User: A tryptophan sits on a helical face of this target, with a leucine, tyrosines and several basic residues around it. The target is a four helix bundle protein from Chitinophagaceae, possibly one domain of it, and the design is a 72-residue minibinder.

Target: MEQTKPYKSFNDLEVWKAARLYKKAIYDLSITFPSTEKYRLEDQMIRASRSIGSNIAEGYGRYTYKDQLHFCIQARGSLFETVNHLIDAYDCKYIDKETLQNFKNQANEVEKLLNGYIAWLRTLTKS

Starting binder: NELIEELKERIDELFAQLKGWWREDDEALDAARAAGASSSEDANGDYTEEEVAEVLEQMGEAHEELEEAEAQ

Backbone model:
Amino acid sequence: MEQTKPYKSFNDLEVWKAARLYKKAIYDLSITFPSTEKYRLEDQMIRASRSIGSNIAEGYGRYTYKDQLHFCIQARGSLFETVNHLIDAYDCKYIDKETLQNFKNQANEVEKLLNGYIAWLRTLTKS
Amino acid sequence: NELIEELKERIDELFAQLKGWWREDDEALDAARAAGASSSEDANGDYTEEEVAEVLEQMGEAHEELEEAEAQ
């Protein structure tokens, strides 16, 4: 089985950039919700979106690839949580279908990059 | 092992930098909202994409060296 390229070949910067753009977009969206959601859906979405990058960064500070993989999987979980919150916002009529689809597309871009990084880390932990 | 500890200290330093920049973004967003802004467009931490790229490159090199050192 051929090993993938070292850490750099998965373009760590692109993962960082995508997660950063996504959390800013989520922030801008969530603060438009009704004031009754400030400590509910708004807070939940902001915290979940910030956790994506926080978990990725936490992984960078771990000394083994196995631990790094763990945090990247957690980051993907936080990403899925934001998608669930977007669906909740749509169900509540806070956003329309076009907005929901736009944000799901952005989440998908982050997910593709995370999945590539996770797959790369898995090859490093098998050794 | 002195090499292993040096590499871990290097990783810790680079990690602190990345975490700090991520936090600066969040702080800039919170500050912009408190000032009445309706957009995150100009709410950015005090760092560039080039700086992040450099730190991530050094981080990857440190991880590879640590893995090699621990394998000995």

How do they fit together?

Model: The structures and every effect on binding come from computation, with nothing measured at the bench. That tryptophan is target W16. The binder's first helix lays F15, L18 and W22 along the site and sets acidic side chains against target R20, K23 and R50. A loop passes target K24, and the second helix covers target L13, Y60 and Y65. Each trial is compared with the parent sequence, the best design up to that point.

User: What does E61W do in the binder's second helix?

Model: E61W is predicted to be strongly deleterious. Binder E61 has no steady contact with the target, yet with tryptophan there the binder cannot be placed reliably. The contacts do not explain this, though losing a helix-friendly surface charge may matter.

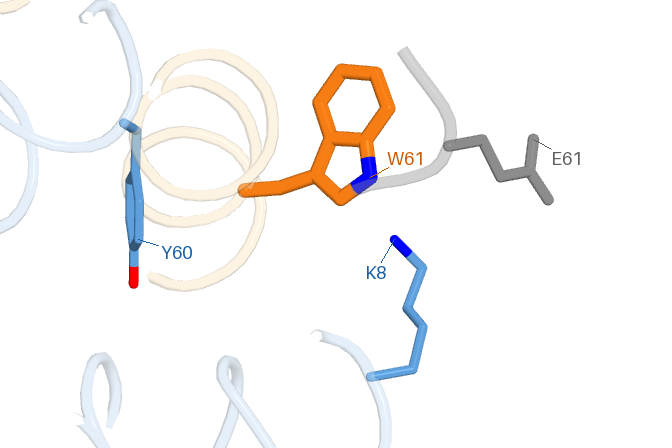
E61W is overlaid on the parent's pose near target K8 and Y60, with the old side chain gray, the new one orange and target residues blue. Throughout, dashed lines are the polar contacts of just the one model drawn; some don't hold up in repeat predictions, and the text doesn't count them.

User: And D12M together with E57V?

Model: The prediction for this pair is strongly deleterious. Binder D12 hydrogen-bonds to target Y63 and rests against it, while binder E57 has no lasting partner. The variant docks differently, with M12 on target T123 and V57 on target K112 and L113. Trading acids for greasy side chains may invite this other pose, but neither swap is tested alone.

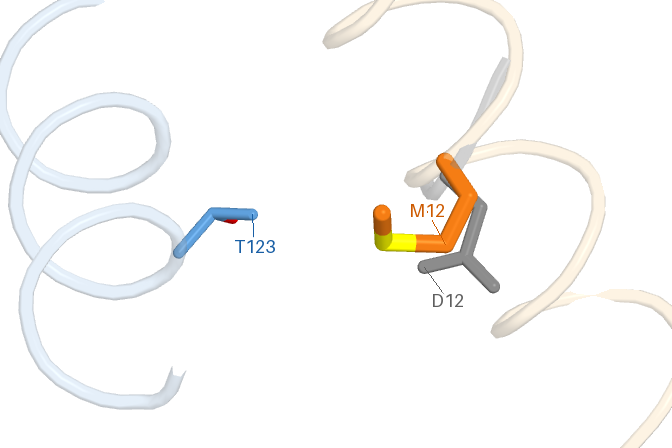
D12M is shown by target T123, with the old binder overlaid on the variant's pose.

User: How does L56F fare?

Model: It is predicted to be neutral. Binder L56 lies against target D12, L13 and Y60, and phenylalanine keeps these while reaching target W16. Meanwhile binder L18 leaves that tryptophan, and binder E49 and H63 each give up some contact. The ring seems to fit, with gains and losses cancelling, so leucine stays.

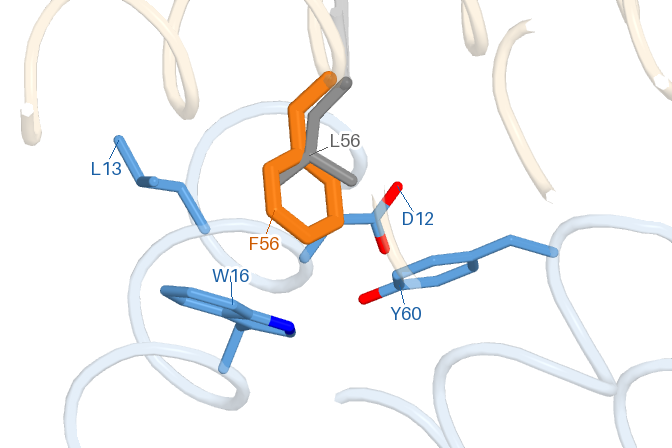
L56F is shown among target D12, L13, W16 and Y60.

User: What about K8L with D26W?

Model: These swaps are predicted to be strongly deleterious. In the parent sequence, binder K8 leans on target Y63, and binder D26 forms salt bridges with target K23 and R50. The variant has no dependable pose. Removing an acid from between basic residues is a plausible cause, although K8L may contribute.

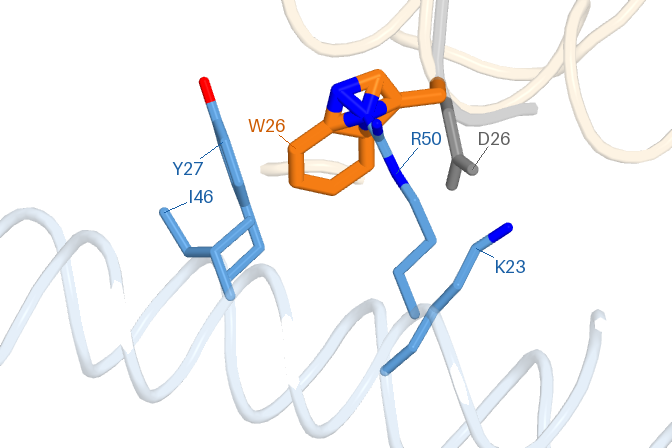
D26W is shown with target K23, Y27, I46 and R50.

User: What comes of L18I and D30V?

Model: A strongly deleterious effect is predicted. Binder L18 nestles against target W16 and Y60, and binder D30 pairs with target R50, but the variant finds no convincing placement. Both new residues branch at the beta carbon, which helices tolerate less well, and valine also removes a charge. Their separate shares are unknown.

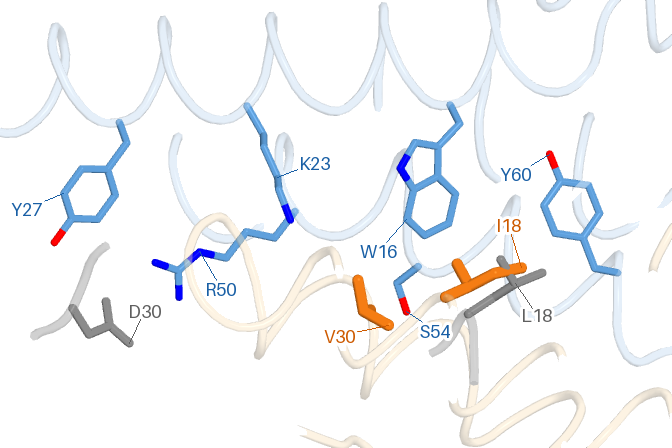
L18I and D30V are overlaid on the parent's pose beside target W16, K23, Y27, R50, S54 and Y60.

User: And Q58N?

Model: Q58N is predicted to be strongly deleterious. Neither amide touches the target steadily, and the only loss is binder K19's contact with target A57, which hardly accounts for so large an effect. Asparagine is a poorer helix former than glutamine, so the cost may lie within the binder's second helix.

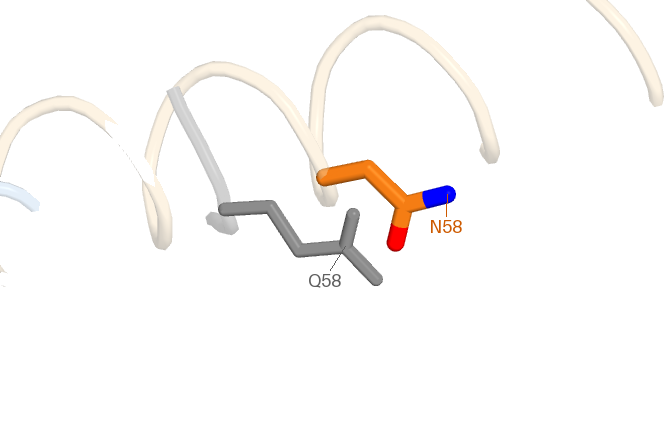
Q58N is shown with no target residue near enough to draw.

User: What happens with D26A?

Model: It is predicted to be deleterious. Alanine still touches target R50 but cannot make the aspartate's salt bridges to target K23 and R50. Binder K19 also loses target A57 and E58, and binder R33 ends up near the like charge of target K38. This single swap suggests that the negative charge at binder position 26 is useful.

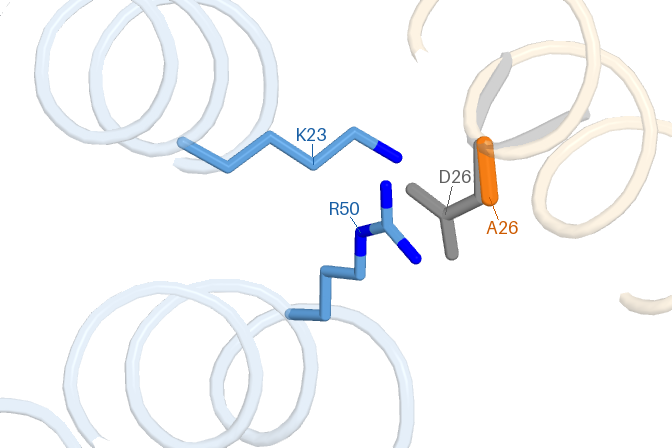
D26A is shown beside target K23 and R50.

User: How about D12Y with E41K?

Model: Together they are predicted to be strongly deleterious. The parent's D12 hydrogen-bonds to target Y63, and its loop residue E41 just grazes target K24. No reliable pose emerges for the variant. Tyrosine may be too bulky to replace the aspartate, and lysine could be repelled by target K24. Both variants at binder position 12 fare badly, but each includes another swap.

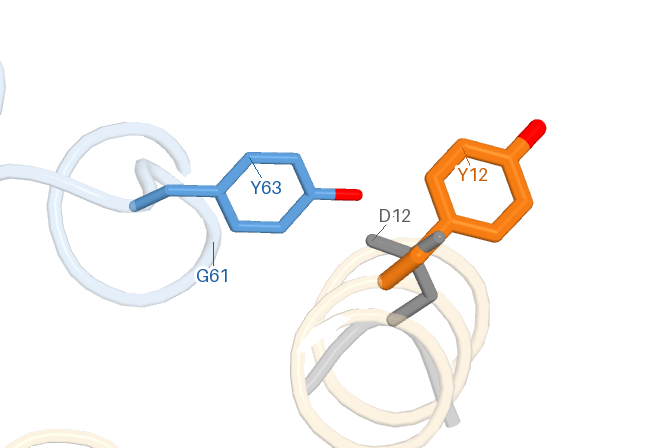
D12Y is overlaid on the parent's pose near target G61 and Y63.

User: What is the effect of D25A?

Model: The swap is predicted to be deleterious. Binder D25 lies against target R20 and K23 and forms salt bridges with them, whereas alanine holds no steady contact. Binder W22 also loses its hydrogen bond to the backbone of target R50, and binder K19 and H63 lose some packing. As at position 26, an acid appears to suit this basic patch.

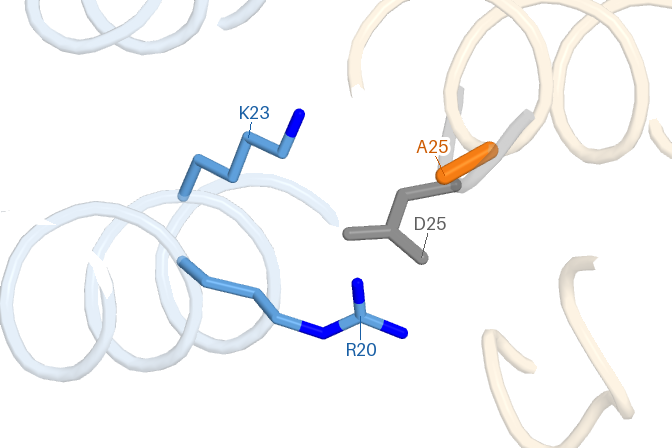
D25A is shown beside target R20 and K23.

User: And K8Y plus R33H?

Model: This combination is predicted to be deleterious. Binder Y8 rests on target Y63 as the lysine does. Binder H33 keeps the arginine's packing on target Y27 and I31 but loses its salt bridge to target E42, probably because histidine is shorter and mostly uncharged. Elsewhere, binder K19 leaves target A57, and binder E64 gains a salt bridge to target K5. The lost bridge is a likely cost, though it is not isolated.

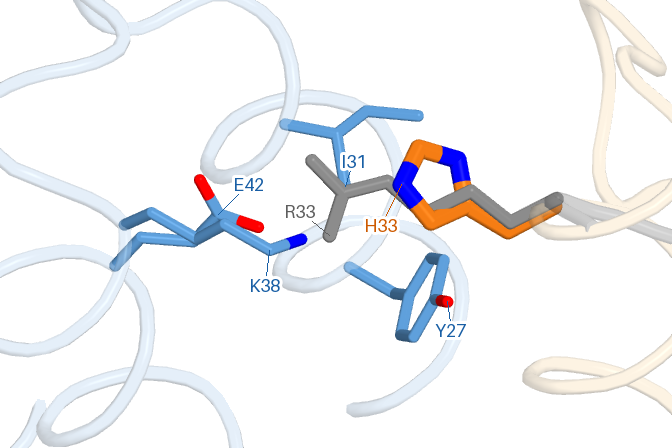
R33H is shown with target Y27, I31, K38 and E42.

User: What does S40L do in the binder's loop?

Model: A neutral result is predicted. The serine takes part in hydrogen bonds with target K24 and D28. Leucine gives these up and settles against target Y27, which also gains a hydrogen bond from binder D30. The new contacts seem to offset the old, and the parent sequence keeps serine.

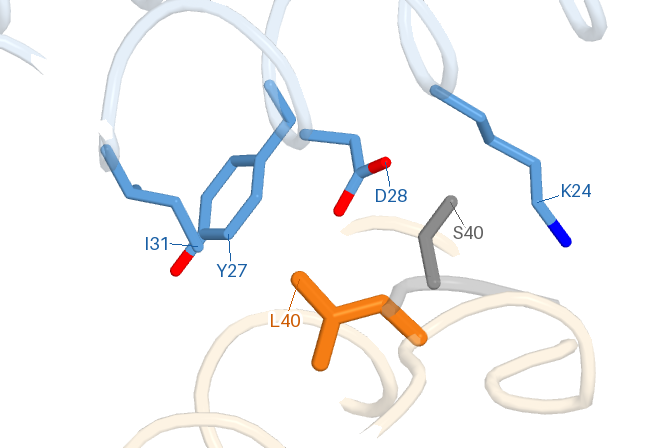
S40L is shown near target K24, Y27, D28 and I31.

User: How does H63V turn out?

Model: H63V is predicted to be deleterious. Binder H63 hydrogen-bonds to target Q68 and the backbone of target Y60 and R62, while lying against target Y60 and Y65. Valine merely brushes target K8, and binder E67 loses its contact with target Y65. This spot appears to favor a ring that can both pack and hydrogen-bond.

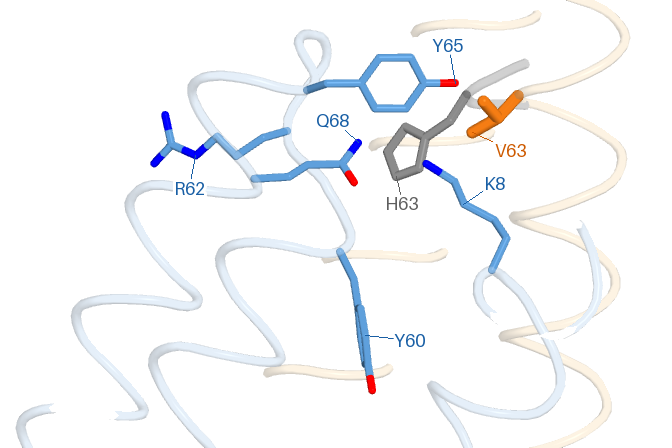
H63V is shown with target K8, Y60, R62, Y65 and Q68.

User: What about I11D?

Model: Its predicted effect is strongly deleterious. Binder I11 covers target G61 and Y63, and with aspartate the binder has no trustworthy pose. Glycine leaves an open surface for a nonpolar side chain to fill, and burying a charge there is probably costly.

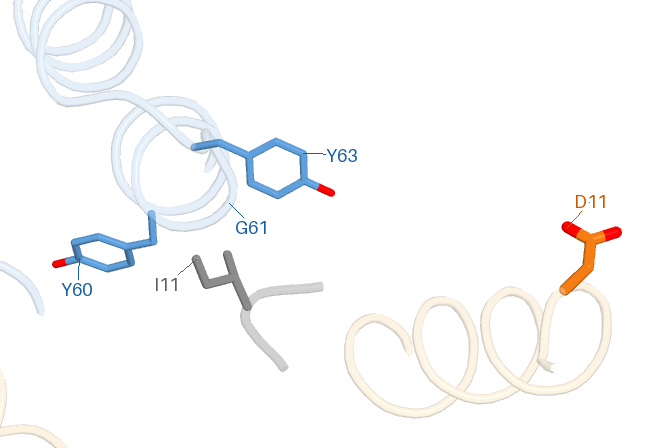
I11D is overlaid on the parent's pose near target Y60, G61 and Y63.

User: And L56M with L66Q?

Model: The pair is predicted to be strongly deleterious. The parent's L56 sits on target D12, L13 and Y60, and its L66 on target Y63, while the variant cannot be docked with confidence. Since position 56 accepts phenylalanine, a polar glutamine facing target Y63 is a reasonable suspect, but the more flexible methionine is not cleared.

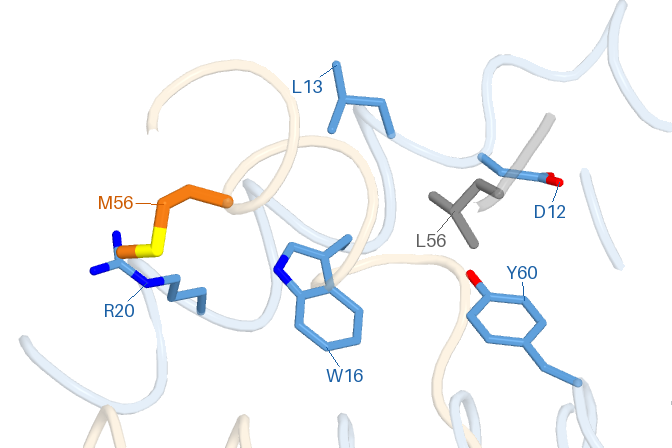
L56M is overlaid on the parent's pose among target D12, L13, W16, R20 and Y60.

User: What do L29V and N44P do together?

Model: They are predicted to be neutral. Valine keeps the leucine's contact with target Y27 but no longer reaches target K24. Proline loses the asparagine's hydrogen bonds to target R20 and K24, and backbone bonds from binder S40 and A43 to target K24 go too. With S40L, this suggests that the loop's hydrogen bonds are fairly dispensable. Neither swap is adopted.

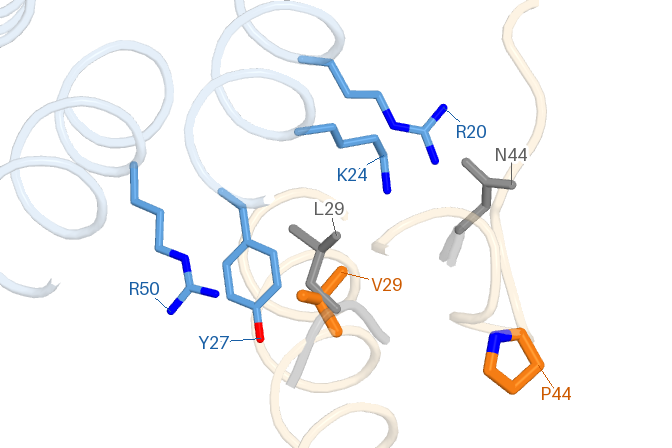
L29V and N44P are shown with target R20, K24, Y27 and R50.

User: How about E61F with E64W?

Model: Here the prediction is strongly deleterious. Binder E61 has no steady partner and binder E64 only skims target P6 and Y65, yet the variant lacks a credible pose. The contacts offer little explanation. The result echoes E61W, so an aromatic at position 61 may be enough to cause it.

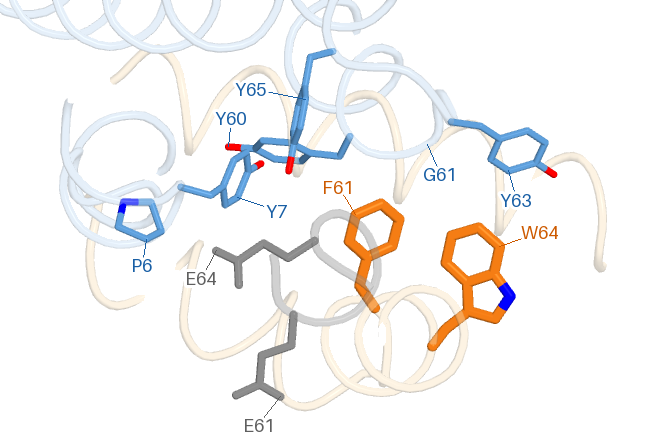
E61F and E64W are overlaid on the parent's pose near target P6, Y7, Y60, G61, Y63 and Y65.

User: What does E67M do?

Model: E67M is predicted to be beneficial. Both glutamate and methionine lie against target Y65, and the only other difference is that binder H63 stops packing on target Y60. The gain presumably comes from a better chemical match, since an uncharged, sulfur-containing side chain suits an aromatic ring. M67 joins the parent sequence.

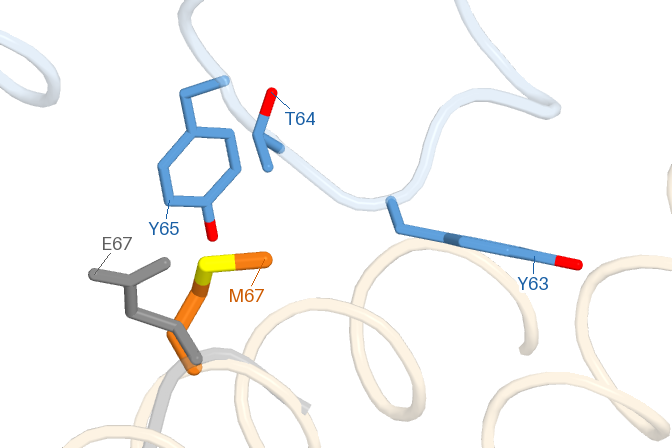
E67M is shown beside target Y63, T64 and Y65.

User: And E49Y with A53E?

Model: This pair is predicted to be beneficial. Binder E49 touches and forms a salt bridge with target K17, whereas tyrosine spreads across target L13, W16, K17 and R20 and hydrogen-bonds to R20. Binder E53 rests on target L13 as alanine does. Binder W21 and Y47 now engage target W16, though binder D25 loses its packing on target R20. Fuller coverage of the tryptophan plausibly explains the gain, but neither swap is tested alone. Both enter the parent sequence.

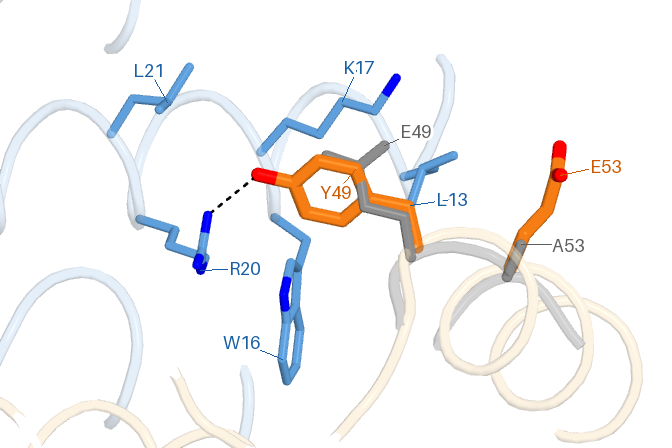
E49Y and A53E are shown with target L13, W16, K17, R20 and L21.

User: What about E64Q?

Model: It is predicted to be neutral. Glutamine, like glutamate, makes only glancing contact with target Y65, so the charge seems to matter little here. Binder D25 picks up packing and a salt bridge with target K23, without a net predicted gain. E64 stays.

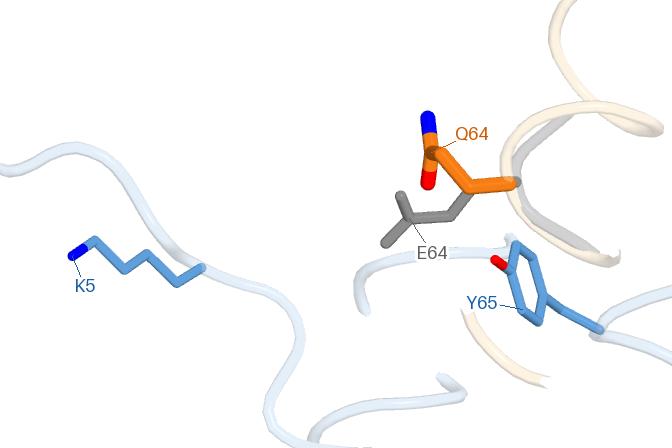
E64Q is shown near target K5 and Y65.

User: Which design comes out best overall?

Model: The one carrying E49Y, A53E and E67M. It is predicted to be far better than the starting binder, and its interface is modelled with confidence.

Final binder: NELIEELKERIDELFAQLKGWWREDDEALDAARAAGASSSEDANGDYTYEEVEEVLEQMGEAHEELMEAEAQ

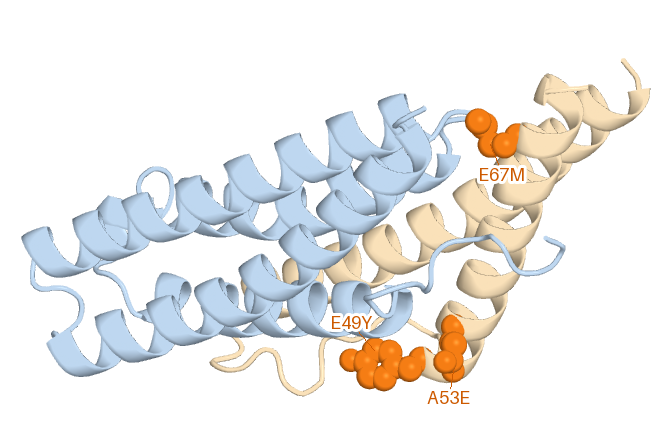
The final complex shows the target in pale blue and the binder in pale orange, with side chains that differ from the start as orange spheres.

User: What does this target want from a binder?

Model: The predictions favor nonpolar and aromatic cover over target L13, W16 and Y60. Binder L18, W21, W22, Y47, Y49, V52 and L56 supply it, though most are not tested singly, and position 56 also accepts phenylalanine. Around target G61, Y63 and Y65, they favor nonpolar I11, methionine at 67 and a histidine at 63 that hydrogen-bonds as well as packs. Paired swaps give weaker support for keeping binder D12 and L66.

The basic patch of target R20, K23 and R50 favors acids at binder positions 25 and 26, and possibly 30, while binder R33 appears useful for reaching target E42. Loop positions 40 and 44 are more forgiving.

The predictions argue against a charge at binder position 11, stripping the acids that face the basic patch, aromatics at 61 and asparagine at 58. Those last two positions make no steady contact with the target, so the binder's outer helical surface seems to need care as well.